Nanobody mutations against a ubiquitin-like domain-containing protein from asterids

Target sequence: MVSFTDALCPRNMRVVVEILIGKLFYIQVGNNATVLDLKKKIGAQEKLPVDRLILLMYENLMNENESSLVDYGVEDGSHVYLFFNTQKDGLTHLSPLCNSEPV

Starting nanobody, numbered sequentially along the chain: DVQLVESGGGLVQAGGSLGLSCAASGTISNMNIMGWYRQAPGKQREMVATSYDDGRKYYADSAKGRFTISRDNAKNTVYLQMNSLKPEDTAVYYCNYLRQNGDSSWSLYWGQGTQVTVSS

In silico complex, binder last:
């Protein structure tokens, strides 16, 4: 596909997520998606535990999981910073049995 | 609950250096994330550098190689050393503090900002 256009996901918006080292990736969500919906897609794509994700849009912390992204001012092409806080016990609980291959 | 005081801004010639500091006080948490952001007139506030309480550090591409974030956890203070400054670095620089609350939620606090002006 030449133009990565909305033809794949019409009536959707593409959120640019930046992990704090300049790594960028794109997440496609519906226009009525919530903060939680975005976190779930980030967690699935990047293999991160959803309950540890912290999202910041400009100066605003996106604390309300049930709020819509558009209520925070998110639109197509919006840029969101992702912080991921690691807790020892939480990481152990998240993956040890389901991903039991040696790491 | 958390108050942040930035200092160290000012006017400097291109190629020069400035050091910023930001002291946090109030309801401090052991698990926190501090960072430096900047906002030029008419632009959105953007991340410059971030420091986790555990020593992890991250930089925006525009800052890599020129800026260094450091922190003193005993003083709850974060620093930003800015070298090889360019006119494009002119902005108000803000410190922030992401505090983990007792219920595992997070609170975000910002300082008042300090002006950095780089003349050509």
């Amino acid at each position: 596909m030449v133009s990565f256009t909305d033809a794949l996901c019409p009536r959707n918006m593409r959120v640019v997520v930046e992990i704090l080292i300049g790594k960028l990736f794109y997440i496609q969500v519906g226009n009525n998606a919530t903060v939680l919906d975005l976190k779930k897609k980030i967690g699935a794509q990047e293999k991160l535990p959803v309950d540890r994700l912290i999202l910041l849009m400009y100066e605003n912390l996106m604390n309300e999981n049930e709020s819509s992204l558009v209520d925070y001012g998110v639109e197509d092409g919006s840029h969101v910073y992702l912080f991921f806080n690691t807790q020892k016990d939480g990481l152990t609980h998240l993956s040890p049995l389901c991903n039991s291959e040696p790491v | 609950d958390v108050q942040l005081v930035e200092s160290g801004g000012g006017l400097v010639q291109a190629g020069g250096s400035l050091g910023l500091s930001c002291a946090a006080s109030g309801t401090i948490s052991n698990m926190n994330i501090m960072g430096w952001y900047r906002q030029a007139p008419g632009k959105q506030r953007e991340m410059v550098a971030t420091s986790y309480d555990d020593g992890r550090k991250y930089y925006a591409d525009s800052a890599k190689g020129r800026f260094t974030i450091s922190r003193d956890n005993a003083k709850n203070t974060v620093y930003l050393q800015m070298n090889s400054l360019k006119p494009e670095d002119t902005a108000v620089y803000y410190c922030n503090y992401l505090r983990q609350n007792g219920d595992s939620s997070w609170s975000l606090y910002w300082g008042q900002g300090t002006q950095v002006t780089v003349s050509s």

The structures here are models, and every effect on binding is a prediction drawn from them rather than a measurement.

1. With M31L, Y52L and Y58V together, predicted binding trails that of the incumbent, which is the starting nanobody. The binder's Tyr52, in CDR2, hydrogen bonds to the backbone of target Phe84, and leucine has no polar group to take over. Val58 keeps the old tyrosine's contacts with target Leu20 and Ile21, while position 31 in CDR1 only grazes the target before and after. The lost hydrogen bond is a plausible cause, but the pose also shifts and no mutation is isolated.

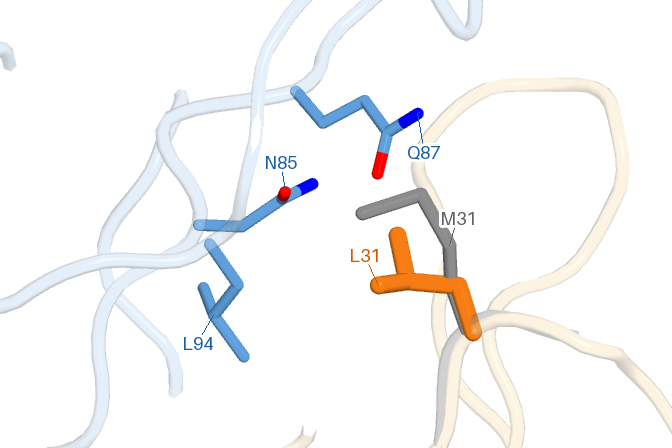
M31L near target Asn85, Gln87 and Leu94, with the old binder laid onto the new pose, the old side chain gray, the new one orange and target residues blue. Each close-up shows one of several predicted models, with close polar atoms joined by dashes; a bond that most other predictions lack is treated as absent in the text.

2. Y52F plus L98I may make the binder less potent than the incumbent. Phe52 lacks the tyrosine hydroxyl, so it gives up the bond to target Phe84 and rests against Leu20. In CDR3, Leu98 contacts target Leu61 and Phe83, whereas the beta-branched Ile98 reaches only Phe83. Binder Thr50 also loses Phe83. Either of these conservative mutations could be responsible, and the incumbent stays.

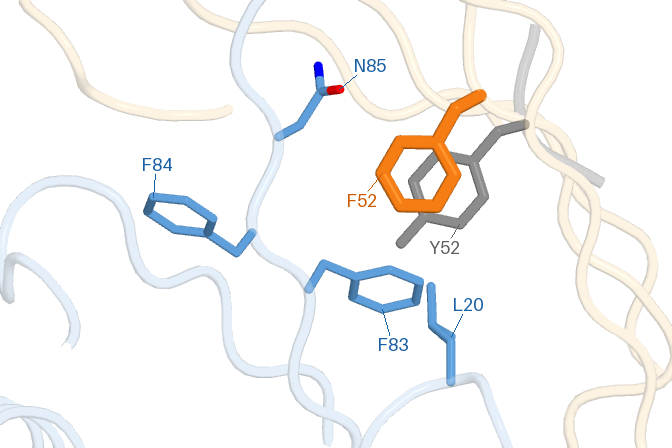
Y52F with target Leu20, Phe83, Phe84 and Asn85.

3. For M31Q, Y58L and W106M, the computed result is weaker binding. Trp106 in CDR3 lies against target Ile54 and Asn85. The slimmer methionine keeps Ile54 and a backbone hydrogen bond to Asn63 but loses Asn85. Binder Leu58 holds target Leu20 without Ile21, and Gln31 finds no stable partner. The pose moves, costing binder Tyr52 its hydrogen bond and Leu98 its contact with target Phe83. Trimming two aromatics may leave too little to hold the binder in place, and the mutant is dropped.

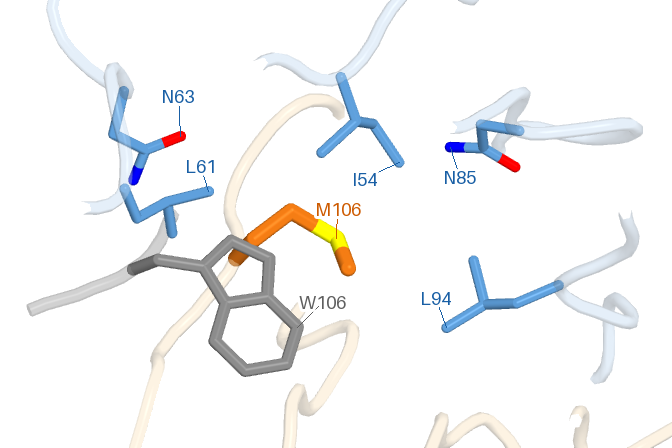
W106M with target Ile54, Leu61, Asn63, Asn85 and Leu94.

4. The combination of M31N, D54I and R56T appears beneficial to predicted binding, and this mutant becomes the incumbent. All three positions lie near the target loop running from Asn85 to Gln87. Where Met31 only brushed it, Asn31 hydrogen bonds to Asn85 and packs against Gln87. In CDR2, the binder's Asp54 had no lasting contact, but Ile54 leans on target Thr86. Binder position 56 goes from a glancing contact to none, and Leu108 takes over target Leu56 from Tyr37. A short amide and a branched hydrophobe seem to suit this loop, though the credit belongs to the set.

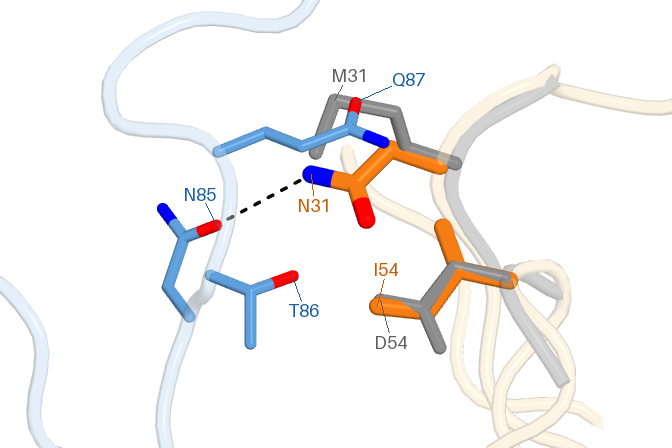
M31N and D54I beside target Asn85, Thr86 and Gln87.

5. Adding I33D should make binding much weaker, according to the model. Ile33 in CDR1 sits against target Phe83, an aromatic residue on a strand. The mutant yields no reliable pose, so its contacts are unknown. The likely problem is that aspartate removes hydrophobic packing and puts a charge beside a nonpolar ring, where little can make up for lost water. Ile33 stays.

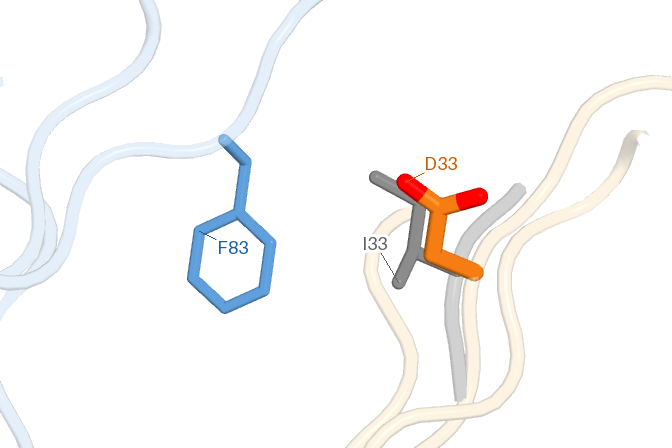
I33D near target Phe83, with the mutant laid onto the earlier design's pose.

6. With Y52F, Y59M and L108Y, predicted binding falls far behind the incumbent's. Again the model cannot place the binder with confidence. Phe52 cannot make the hydrogen bond to target Phe84, and Tyr108 puts a larger, more polar group where CDR3's leucine fits against target Leu56 and Leu61. Binder Tyr59, in CDR2, only skims target Ile21. The first two look like the more probable liabilities, but this discarded mutant cannot separate them.

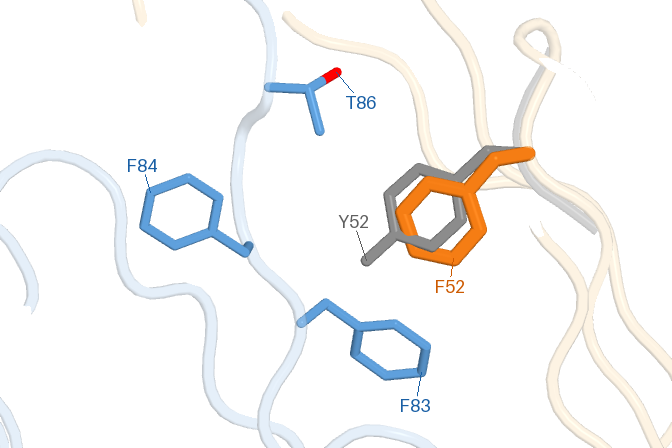
Y52F near target Phe83, Phe84 and Thr86, with the mutant laid onto the earlier design's pose.

7. L98F alone may leave the binder less potent than the incumbent. The binder's Leu98 packs against target Leu61, while Phe98 contacts target Ile54 and Phe83 instead. Binder Tyr37 regains target Leu56 as Leu108 loses it, and Tyr52 picks up Thr86. An aromatic ring is reasonable chemistry for this hydrophobic surface, and the exchange of contacts does not clearly explain the decline. The incumbent is kept.

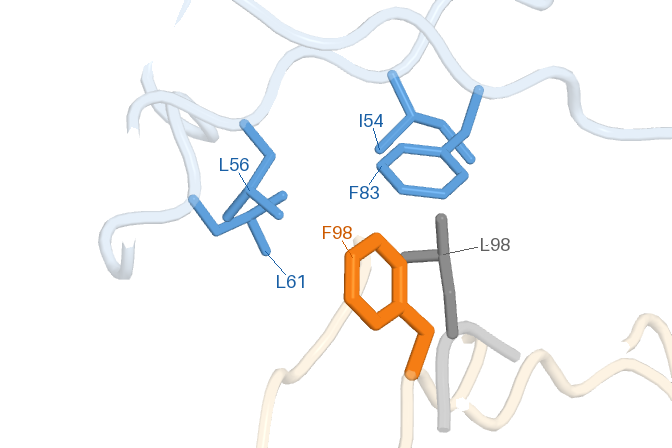
L98F with target Ile54, Leu56, Leu61 and Phe83.

8. For Y59D together with L98F, the computed result is tighter binding, making this the new incumbent. Phe98 now spans target Ile54, Leu56, Leu61 and Phe83, covering the hydrophobic patch where leucine reached only Leu61. Binder Tyr37 and Tyr52 make the same gains as in mutant 7, Leu108 again loses target Leu56, and framework Ala60 replaces binder Tyr58 against target Ile21.

   The only difference from mutant 7 is Y59D, so it helps when Phe98 is present. Yet Asp59, like the tyrosine before it, scarcely meets target Ile21. Its effect is presumably indirect, perhaps letting the binder settle so that the ring fits better.

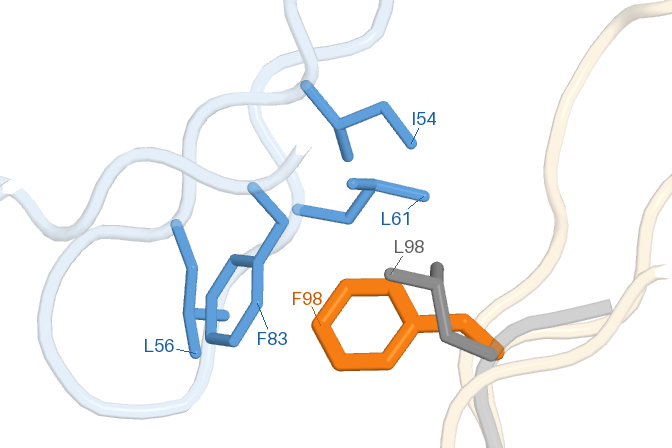
L98F in mutant 8, with target Ile54, Leu56, Leu61 and Phe83.

9. N31G, I33Y and Y58W together appear detrimental to predicted binding. Glycine removes the Asn31 hydrogen bond to target Asn85. Tyr33 keeps the contact with target Phe83 and bonds to the Phe84 backbone, but binder Tyr52 loses its own bond there. Trp58 retains target Leu20 and trades Pro96 for Ile21. In the shifted pose, binder Arg45 gains a salt bridge to target Glu59, while Phe98 loses target Ile54. The new polar contacts seem not to repay those displaced, so the incumbent stands.

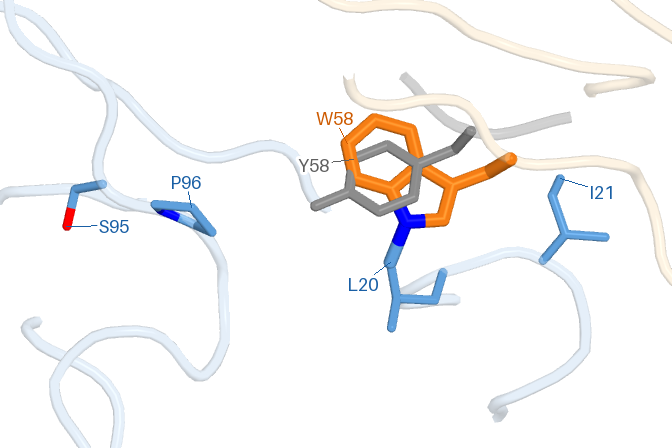
Y58W with target Leu20, Ile21, Ser95 and Pro96.

10. Adding I54D and Q100E should weaken binding in the model. The binder's Ile54 packs against target Thr86, Gln87 and His93, whereas the restored aspartate makes only marginal contact with Thr86 and Gln87. Position 100 in CDR3 stays at the fringe of target Asn85 with either side chain. Lost packing at 54 is the visible explanation, although the added negative charge at 100 could also contribute. Neither mutation is kept.

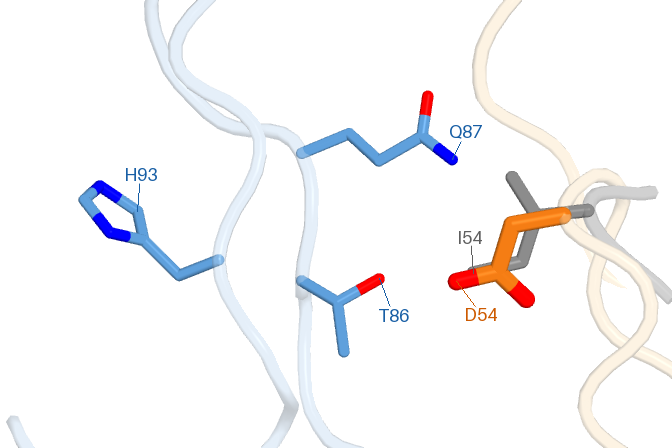
I54D with target Thr86, Gln87 and His93.

11. With I33V, T50S and Q100I, predicted binding lags far behind the incumbent's. No dependable pose emerges. In the incumbent, Ile33 and CDR2's Thr50 both contact target Phe83, and each mutation shortens that side chain by a carbon. Ile100 puts a hydrophobe near the polar target Asn85. Thinning the packing around Phe83 from two sides is a reasonable but unproven explanation, and all three are discarded.

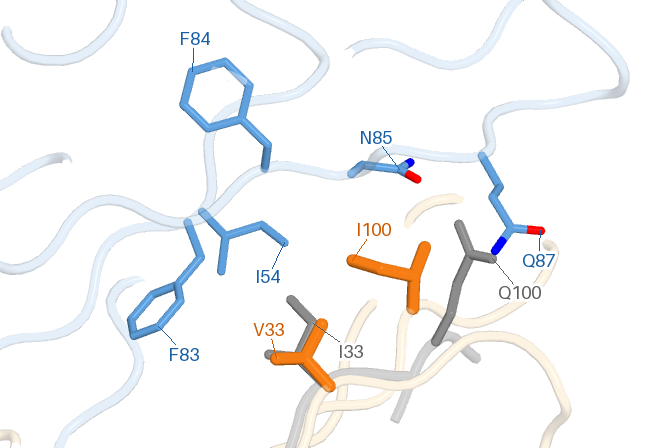
Q100I and I33V near target Ile54, Phe83, Phe84, Asn85 and Gln87, with the mutant laid onto the earlier design's pose.

12. N31I may render the binder far less potent than the incumbent. Ile31 rests against target Gln87 but cannot replace the asparagine's hydrogen bond to Asn85. This single mutation isolates position 31 and suggests that the amide matters much more than nonpolar contact here. It also supports a role for M31N in mutant 4. Asn31 is retained.

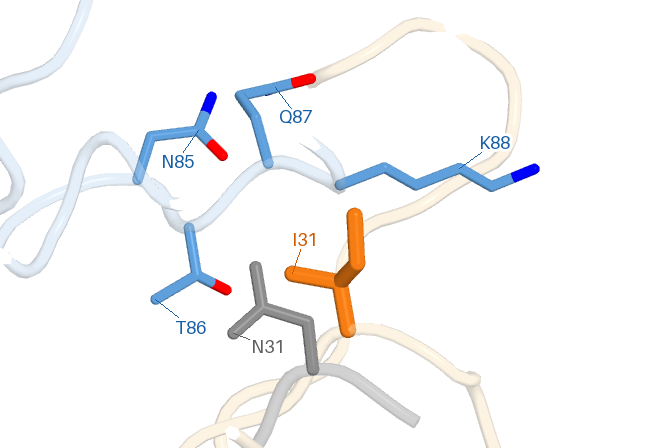
N31I with target Asn85, Thr86, Gln87 and Lys88.

13. For S104G, computed binding is essentially unaltered. Neither serine nor glycine at this CDR3 position has a persistent contact with the target. Removing the side chain therefore seems to cost nothing, and any added loop flexibility has no evident effect. The incumbent keeps Ser104.

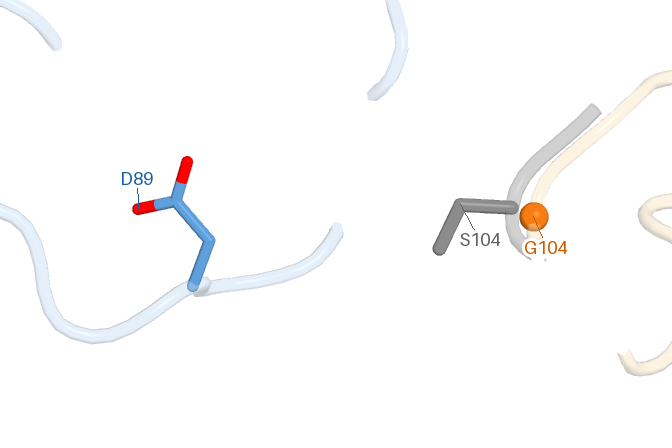
S104G with target Asp89.

14. D53T appears beneficial to predicted binding and gives the next incumbent. Asp53 in CDR2 just grazes target Gln87, and Thr53 has no stable contact at all. The gains come from other binder residues: Asn31 adds a hydrogen bond to target Gln87, Ile54 makes a backbone hydrogen bond to Thr86, and Tyr58 packs against Thr86. Binder Thr50 lets go of target Phe83, so that contact is dispensable in this setting. Replacing the charge with a neutral, branched residue may help CDR2 and its neighbors seat against the target loop.

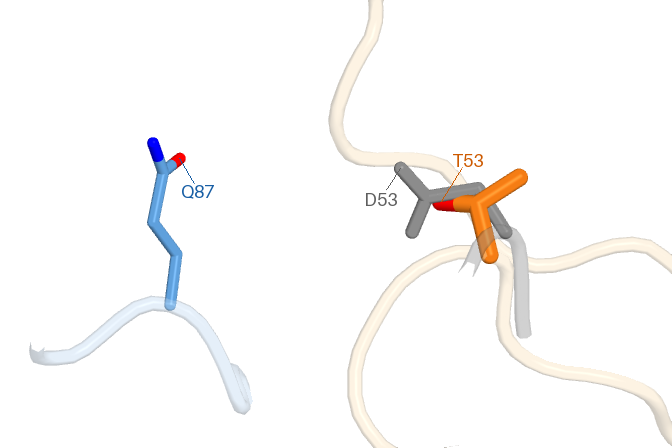
D53T near target Gln87.

15. Adding Y52W, F98Y and W106F should make modeled binding much weaker. Every swap is between aromatics, yet no convincing pose remains. Trp52 lacks the hydroxyl that bonds to the target Phe84 backbone. Tyr98 brings a hydroxyl to the hydrophobic patch, and Phe106 offers less surface to target Ile54 and Asn85. Shape and the placement of polar atoms probably matter beyond aromatic character, though no single mutation can be blamed. The incumbent stays.

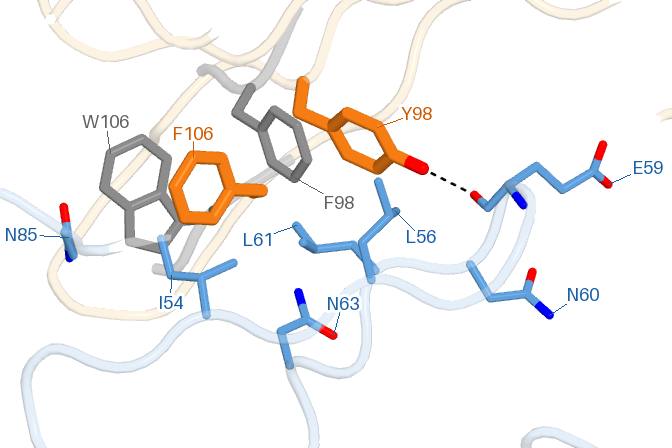
F98Y and W106F with target Ile54, Leu56, Glu59, Asn60, Leu61, Asn63 and Asn85.

16. With F98V, predicted binding trails the incumbent's by a wide margin. Phe98 reaches target Ile54, Leu56, Leu61 and Phe83, while valine holds none of them steadily. Binder Ile54 also loses its packing against target Thr86, and a new contact between binder Leu108 and target Asn60 does not compensate. Valine is hydrophobic but apparently too short. Phe98 stays, although mutant 7 shows that its advantage over leucine depends on the rest of the binder.

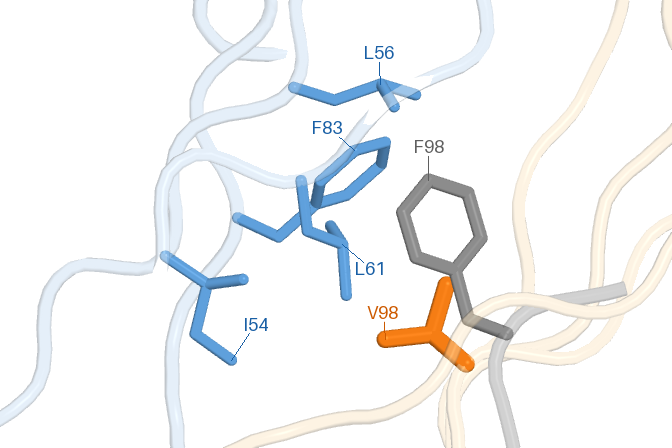
F98V with target Ile54, Leu56, Leu61 and Phe83.

17. N31I, I54D and S104G together may make the binder much less potent than the incumbent. Ile31 keeps contact with target Gln87 but forfeits the hydrogen bonds to Asn85 and Gln87. Binder Asp54 hydrogen bonds to target Thr86 but lacks the isoleucine's packing on Thr86 and Gln87, and binder Tyr58 loses Thr86 too. Gly104 remains out of contact. Given mutants 12 and 13, N31I could account for much of the drop and S104G for little, while the share of I54D is unresolved. The mutant is dropped.

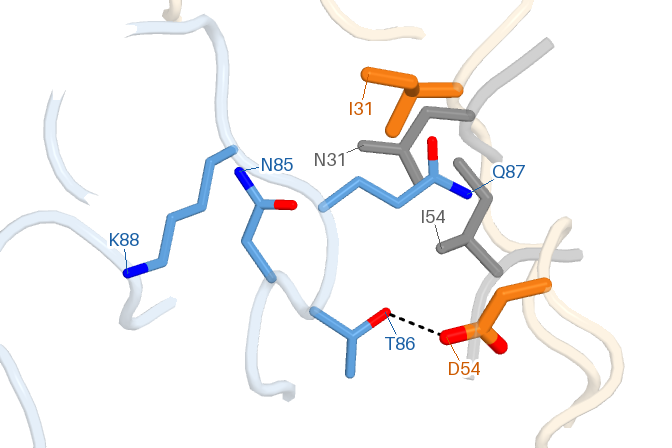
N31I and I54D with target Asn85, Thr86, Gln87 and Lys88.

The best design overall is mutant 14, which carries M31N, D53T, D54I, R56T, Y59D and L98F. It is predicted to bind far better than the starting nanobody, and its interface is modeled with confidence.

Final sequence: DVQLVESGGGLVQAGGSLGLSCAASGTISNNNIMGWYRQAPGKQREMVATSYTIGTKYDADSAKGRFTISRDNAKNTVYLQMNSLKPEDTAVYYCNYFRQNGDSSWSLYWGQGTQVTVSS

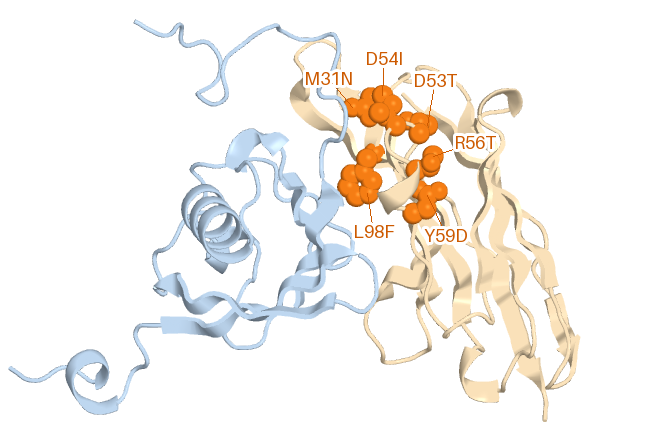
The whole final complex, with the target pale blue, the binder pale orange and side chains that differ from the start as orange spheres.

For this target, the predictions favor a binder that covers the hydrophobic patch of Ile54, Leu56, Leu61 and Phe83 while hydrogen bonding to the stretch from Phe84 to Gln87. On the patch, they favor phenylalanine at binder position 98, provided Asp59 accompanies it, and isoleucine at 33. Trp106 and Leu108 are worth keeping, though they were only changed alongside other residues. On the polar stretch, they favor asparagine at binder position 31, tyrosine at 52 for the Phe84 backbone, and isoleucine at 54 and tyrosine at 58 against Thr86, with threonine in place of aspartate at 53.

The binder's framework supplies further contacts that were never varied: Tyr37 with target Leu56, Gln44 with target Tyr58, Met47 with Ile21, Tyr81 and Phe83, Ala60 with Ile21, and Trp110 with Glu59. The clearest things to avoid in the binder are aspartate at 33, isoleucine at 31 and valine at 98, each of which sharply weakens predicted binding on its own. Replacing Tyr52 also looks risky, since every mutant that does so is predicted to bind less well.